User: The target is a GCN5-related N-acetyltransferase from Candidatus Contendobacter odensis: MNAEVVLTMKVKIKRLKEDRADLFFDLMATIYSDSDYMLIEPNEVQQGKTKIKEMVINLLKQANSTILVAELNGFLVGFVLAKGGEYNRNHHCAYLVIGIRKDYQGRGIGKQLLEAIDVWAQKTNITRLELTVAQDNQPARVLYEKSGYVEDGMRKKSLYISGYYKDEIYMSKIFT

The starting design is a 63-residue minibinder: MSDAEIVFAVFIRILKRKGFKSVEEIYRAFRSFAQLMGVLGFDVEALERLFNRYLKEFEKRRR

Modelled complex:
Amino acid sequence: MNAEVVLTMKVKIKRLKEDRADLFFDLMATIYSDSDYMLIEPNEVQQGKTKIKEMVINLLKQANSTILVAELNGFLVGFVLAKGGEYNRNHHCAYLVIGIRKDYQGRGIGKQLLEAIDVWAQKTNITRLELTVAQDNQPARVLYEKSGYVEDGMRKKSLYISGYYKDEIYMSKIFT
Amino acid sequence: MSDAEIVFAVFIRILKRKGFKSVEEIYRAFRSFAQLMGVLGFDVEALERLFNRYLKEFEKRRR
Repeated sequence: MNAEVVLTMKVKIKRLKEDRADLFFDLMATIYSDSDYMLIEPNEVQQGKTKIKEMVINLLKQANSTILVAELNGFLVGFVLAKGGEYNRNHHCAYLVIGIRKDYQGRGIGKQLLEAIDVWAQKTNITRLELTVAQDNQPARVLYEKSGYVEDGMRKKSLYISGYYKDEIYMSKIFT
Repeated sequence: MSDAEIVFAVFIRILKRKGFKSVEEIYRAFRSFAQLMGVLGFDVEALERLFNRYLKEFEKRRR
């Protein structure tokens, strides 16, 4: 790493608007495939895309939920999604999912997204943020710990496939 | 087709685009995808059942 990288890439953090649900889908597909998303799709894939977009729009209509996106030069490079509880007794909690495009990881975007979701949480009276991270995802665990998250427990050997056991860690951040 | 089945088709398309070579890579991709789908409101248990069937077929083809 050299000084030219600067360690932090400045991005614009914005709330995803409902009319940009297609852009969020493309971002998701790019993150999970580690490559550019193809535009030509079989019929059942098109149906799945439409349903995912519907659920994204439904989430964005909830007052205790949001999606914040990191934008660089007009392109989405990462997101943080917060899904608030559906009942009065857990409406103050939100569960997070974070994704960043592979080429943009390790550049401070995750920290910027977590800082922005903290501001959002305080404005919406969310007092508990929670997430799940794979035990072996050390970069994500370090990011969360440095952002004030603590481990709440472990889901040991939660999946066994072809001789592999995978553990997951529940983490949370409490605002007082 | 159920909502889980049509959404699982999206995951399979992602896998084919990526060209994963190992069970570990496929599992990690699925867990990340399923986590997001669950938060969006999809039935994660149904997705896990579909994934387990897919993975068994994948392993048979590698042998």

Where do they meet?

Expert: Binder helix 1 lies against target F25, A29 and a helical stretch from E44 to I52. Helix 2 covers target M28 and Y32 and reaches strand residues including F79, L81, V97 and L159. All structures and outcomes here are computed predictions, not measurements, and real binding may differ. Each trial is compared with the best design so far, the parent sequence.

User: What does I14->R/E24->L/F51->E do?

Expert: Binder I14 rests against target A29, Y32 and S33, E24 sits near the like-charged target D136, and F51 has no stable contact. The variant is predicted to bind much more weakly. R14 forms a salt bridge with target E41 but leaves Y32, while L24 meets target I161. Charge may suit position 14 poorly, though E51 could also disturb the binder's fold.

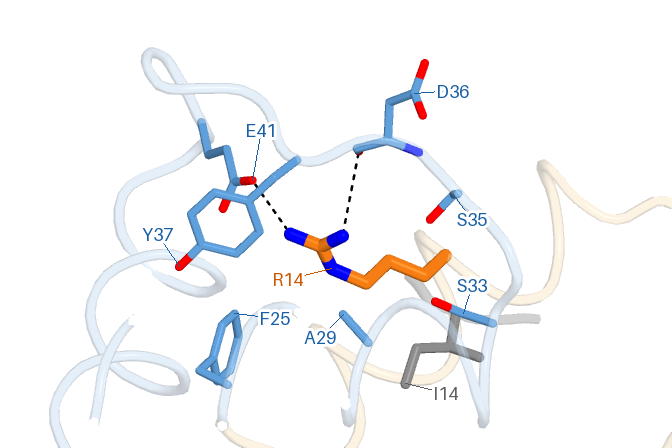
I14->R near target A29, S33 and E41, with the old side chain gray, the new orange and target residues blue. The close-ups each come from a single predicted structure, whose polar contacts are dashed; the description keeps to bonds found in a majority of the models.

User: And I6->L/V39->A?

Expert: Binder I6 touches target Q47 and G48; V39 touches target L81, K83, Y95 and V97. This pair is predicted to bind more tightly and joins the parent sequence. L6 lies against target E44 and Q47, while A39 only grazes the strands. A smaller side chain may let helix 2 settle, since binder L40 now reaches target L81, but either replacement could be responsible.

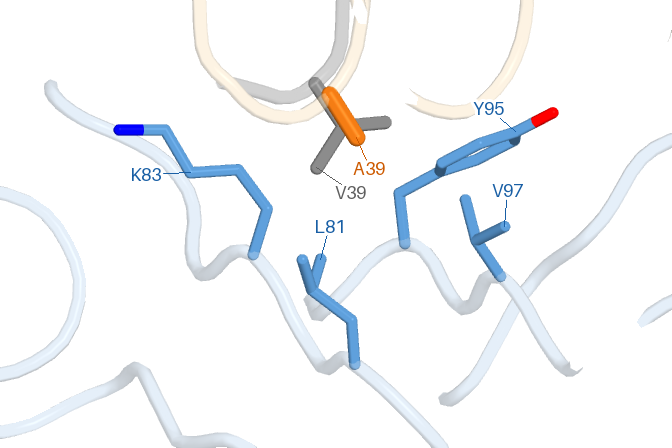
V39->A beside target L81, K83, Y95 and V97.

User: What about L36->F/F42->K?

Expert: Binder L36 nestles among target F24, M28, F79 and V97, and loop residue F42 covers target K51, I52 and M55. Predicted binding is much weaker. F36 adds target L81, but K42 keeps only target M55. The ring may crowd its pocket, and lysine probably covers the nonpolar patch poorly.

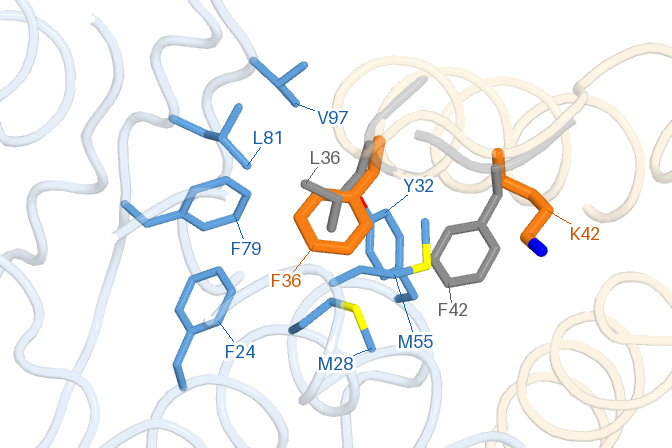
L36->F/F42->K with target F24, M28, M55 and F79.

User: How does F20->M/L36->A/A39->E fare?

Expert: Binder F20 brushes target Y32, L36 fills its hydrophobic pocket, and A39 skims the strands. This design is expected to bind far more weakly. M20 has no lasting contact, A36 loses target F24 and F79, and E39 presses against the strands. An emptied pocket and a partly buried charge are both plausible causes.

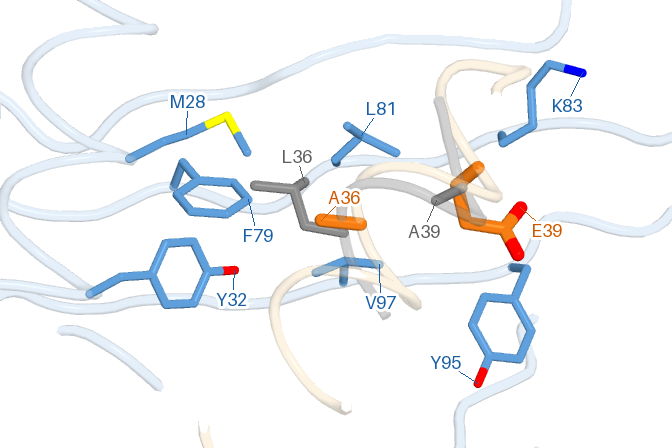
L36->A/A39->E with target M28, L81, K83 and V97.

User: What happens with R31->F/S32->F?

Expert: In helix 2, R31 touches target L159, and S32 makes a backbone hydrogen bond to target Y32. Predicted binding is about the same, so the parent sequence stays. F31 adds target A134 and E168; F32 contacts target I31, Y32, F79, V97 and G99. The lost hydrogen bond may offset the extra packing.

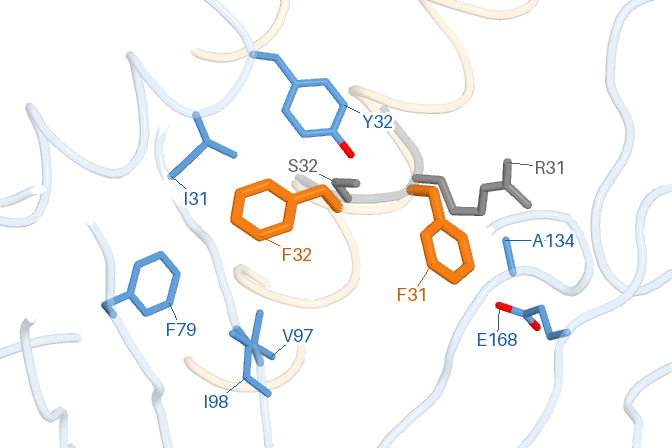
R31->F/S32->F among target Y32, F79, A134 and E168.

User: And D3->Q/L6->K?

Expert: Early in helix 1, D3 forms a salt bridge with target K51, and L6 touches target E44 and Q47. The result is predicted to bind more weakly. Q3 still meets target K51 without pairing charges, and K6 keeps only target Q47. Both losses could contribute.

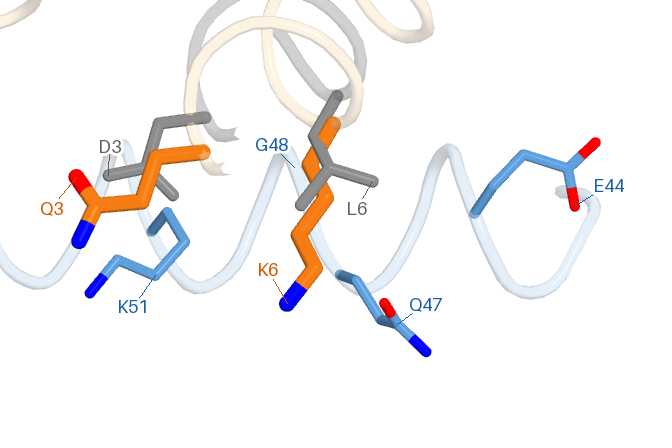
D3->Q/L6->K near target E44, Q47 and K51.

User: What comes of R17->N/V23->D/Y27->F?

Expert: Binder R17 hydrogen-bonds to the target D36 backbone, V23 grazes target S162, and Y27 lies on target L159 and I161. Modelled binding hardly changes. N17 merely brushes target S35, while D23 and F27 touch target I161. A new hydrogen bond from binder R13 to the target I40 backbone may compensate.

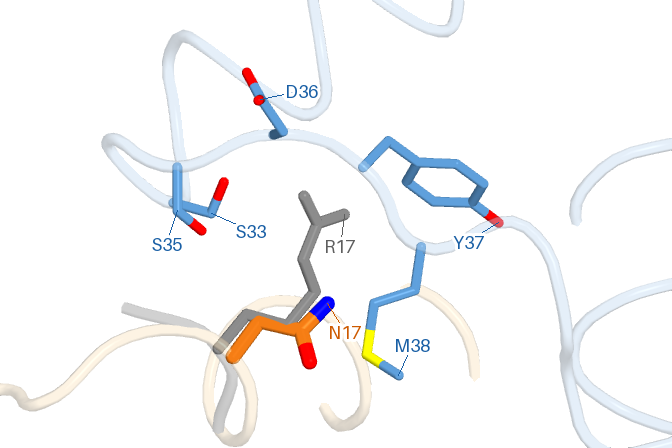
R17->N beside target S35, D36, Y37 and M38.

User: How about K18->Y/R28->K?

Expert: Binder K18 and R28 form salt bridges with target D34 and D136, respectively. Weaker binding is predicted. Y18 retains contact with target S33, and K28 scarcely reaches target D136. Both bridges disappear, which likely explains the decline even though lysine preserves the charge at position 28.

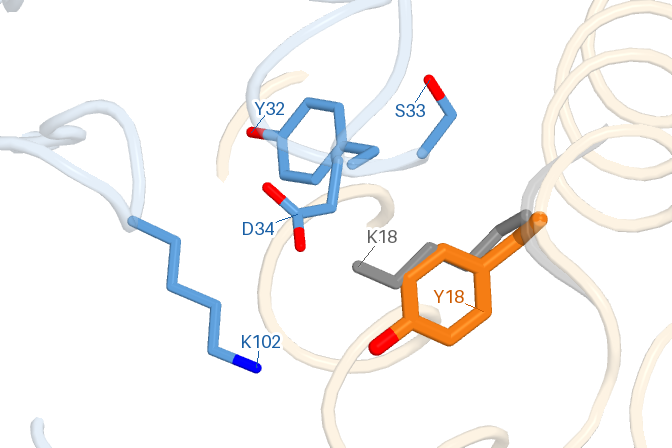
K18->Y near target S33 and D34.

User: What does V7->T/V10->A/L40->Y do?

Expert: Binder V7 touches target I52, V10 sits among target F25, V45, G48 and I52, and L40 meets target M55, V56 and L81. The variant is predicted to bind much more weakly. It cannot be placed reliably, so its contacts are unknown. Threonine adds polarity, alanine removes bulk and tyrosine needs more room; any could upset this largely nonpolar interface.

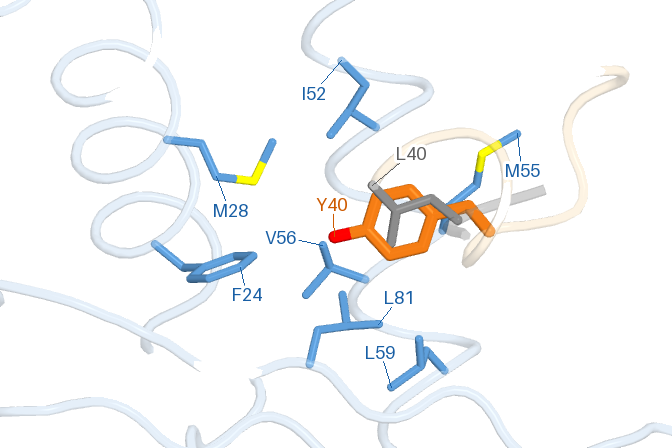
L40->Y with target M55, V56, L59 and L81.

User: And I14->F/Y27->E/S32->H?

Expert: Binder I14 contacts target A29, Y32 and S33, Y27 covers target L159 and I161, and S32 bonds to target Y32. This combination is predicted to bind more tightly and becomes the parent sequence. F14 extends to target F25 and M28, while E27 keeps only target I161. H32 hydrogen-bonds to target Y32 and the I98 backbone. Fuller hydrophobic packing and polar anchoring probably help, though their shares cannot be separated.

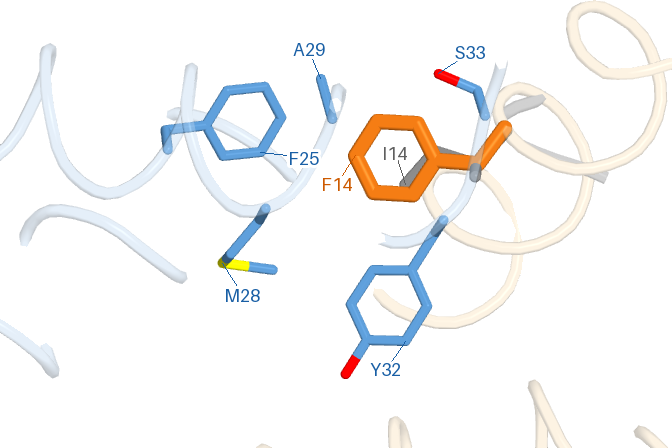
I14->F among target F25, M28, A29 and Y32.

User: What about R13->Y/R17->K/V23->A?

Expert: Binder R13 touches target M38 and V45, R17 bonds to the backbone of target D36 and Y37, and V23 skims target S162. Expected binding is essentially unchanged. Y13 hydrogen-bonds to the target L39 backbone, K17 meets target S33 and L39, and A23 loses contact. The target loop seems to accept alternative partners.

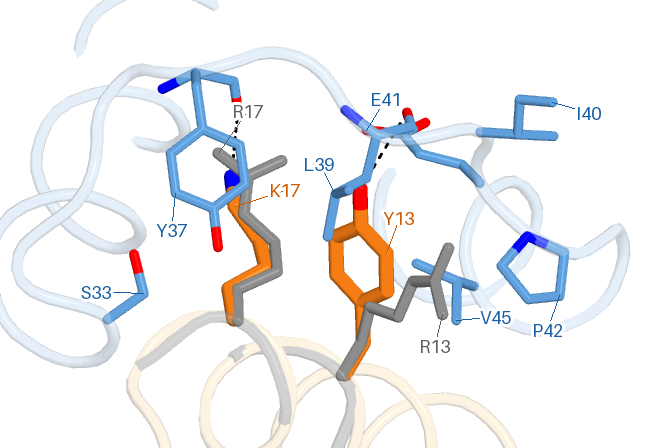
R13->Y/R17->K near target S33, L39, E41 and V45.

User: How does K18->F/F33->L fare?

Expert: Binder K18 touches target S33, while binder F33 rests on target Y32 and bonds to it through its backbone. The pair is predicted to bind far more weakly. F18 adds contact with target D34; L33 still touches target Y32 but loses the bond. Losing aromatic packing or placing a nonpolar ring beside an acid may matter, but these modest changes do not fully explain the drop.

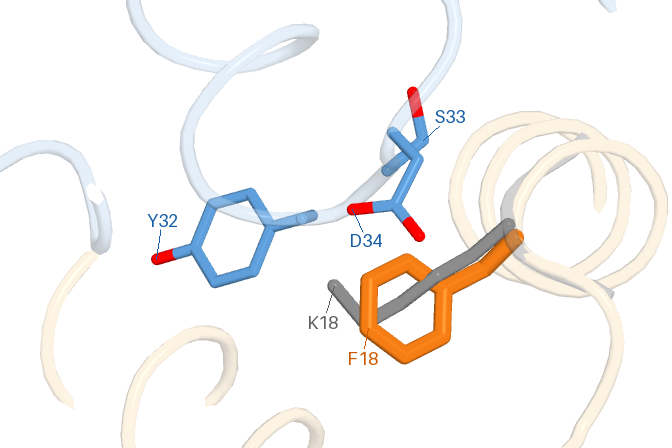
K18->F beside target Y32, S33 and D34.

User: And V7->A/R13->Y/R17->K?

Expert: Binder V7 meets target I52, and both arginines touch target M38. Predicted binding stays about level. A7 loses contact, Y13 lies against target L39, E41 and V45, and the K17 backbone bonds to target S35. The valine's contact appears dispensable in this combination.

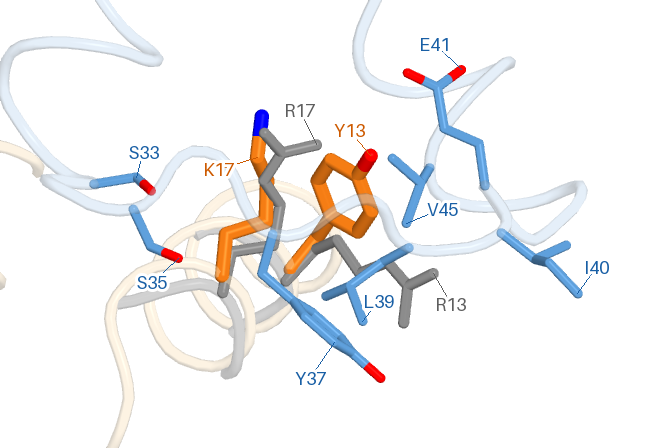
R13->Y/R17->K with target S35, L39, E41 and V45.

User: What does R17->K/V23->A do?

Expert: Binder R17 holds the backbone of target D36 and Y37, and V23 brushes target S162. Little change in binding is predicted. K17 touches target M38 and forms a salt bridge with target E41, perhaps replacing the lost hydrogen bonds. A23 still grazes target S162.

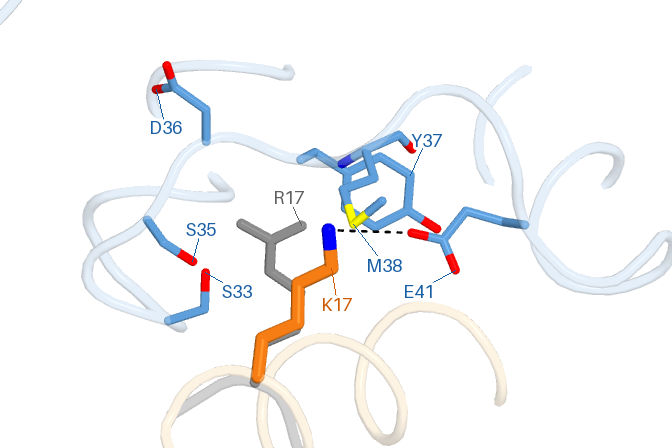
R17->K near target D36, Y37, M38 and E41.

User: What happens with F51->N/R62->N?

Expert: Both residues sit in binder helix 3 without persistent target contacts. The design is predicted to bind about as tightly as the parent sequence. Neither asparagine engages the target, which probably explains the indifference.

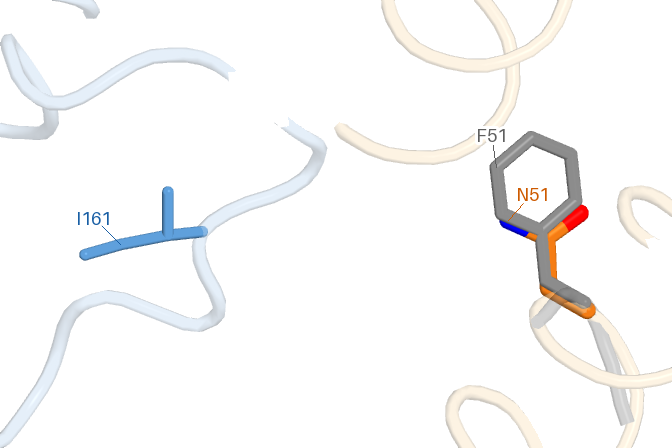
F51->N with target I161.

User: How about L6->M/H32->Q/F51->L?

Expert: Binder L6 touches target E44 and Q47, H32 bonds to target Y32 and I98, and F51 has no regular partner. This variant is expected to bind more weakly. M6 keeps only target Q47, L51 reaches target I161, and Q32 loses both hydrogen bonds. Flexible glutamine may fail to reproduce histidine's geometry, though that replacement is not isolated.

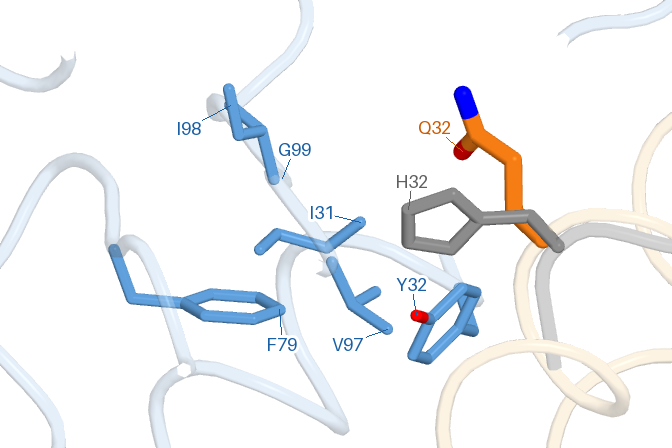
H32->Q beside target Y32, V97 and I98.

User: And V10->A/K18->Y/F42->Y?

Expert: Binder V10 contacts target F25, V45, G48 and I52, K18 touches target S33, and F42 covers target K51, I52 and M55. Much weaker binding is predicted. A10 retains only target G48, Y18 loses contact, and Y42 keeps only target M55. Reduced hydrophobic packing around target I52 is a likely cause.

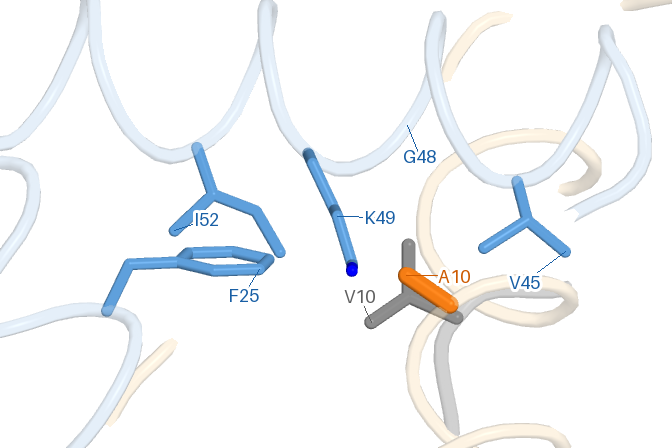
V10->A among target F25, V45, G48 and I52.

User: What comes of E48->A/N52->R?

Expert: Neither of these helix 3 residues contacts the target consistently. Computed binding is about the same, and the parent sequence stays. A48 brushes target L159, and R52 hydrogen-bonds to the target Y160 backbone. Such a peripheral bond may gain little over bonding to water.

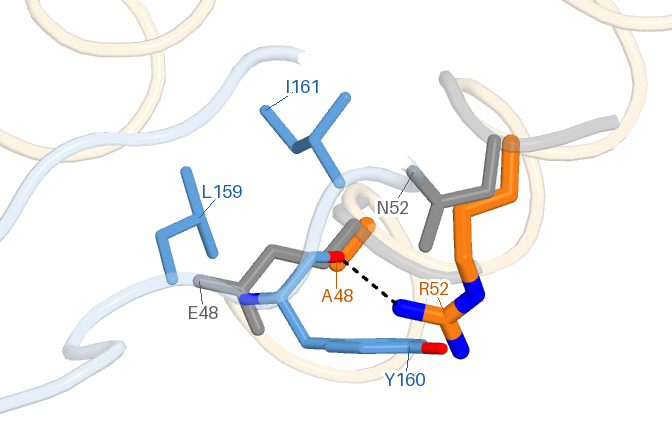
E48->A/N52->R near target L159, Y160 and I161.

User: Which design is best overall?

Expert: The one carrying I6->L/I14->F/Y27->E/S32->H/V39->A, predicted to bind much more tightly than the start, with a confidently modelled interface: MSDAELVFAVFIRFLKRKGFKSVEEIERAFRHFAQLMGALGFDVEALERLFNRYLKEFEKRRR

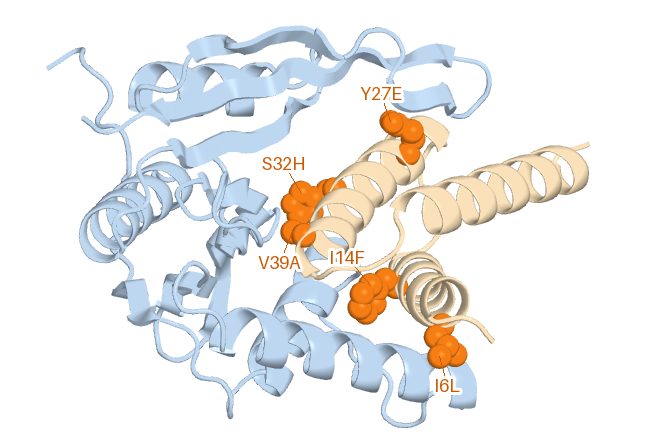
The final complex, with the target pale blue, the binder pale orange and changed side chains as orange spheres.

User: What does this target want from a binder?

Expert: The predictions favor a closely fitted hydrophobic core: binder V10 and F14 against target F25, L36 against target F24, M28, F79 and V97, and L40 and F42 around target M55. They also favor binder H32 and F33 at target Y32, a small residue at 39, leucine at 6 and an acid at 3 facing target K51. Binder positions 13, 17 and 23 look tolerant.

They argue against shrinking binder V10, resizing L36, making F42 more polar, or placing a charge at 14 or an aromatic ring at 18. Since every trial combines replacements, these single-position preferences remain inferences.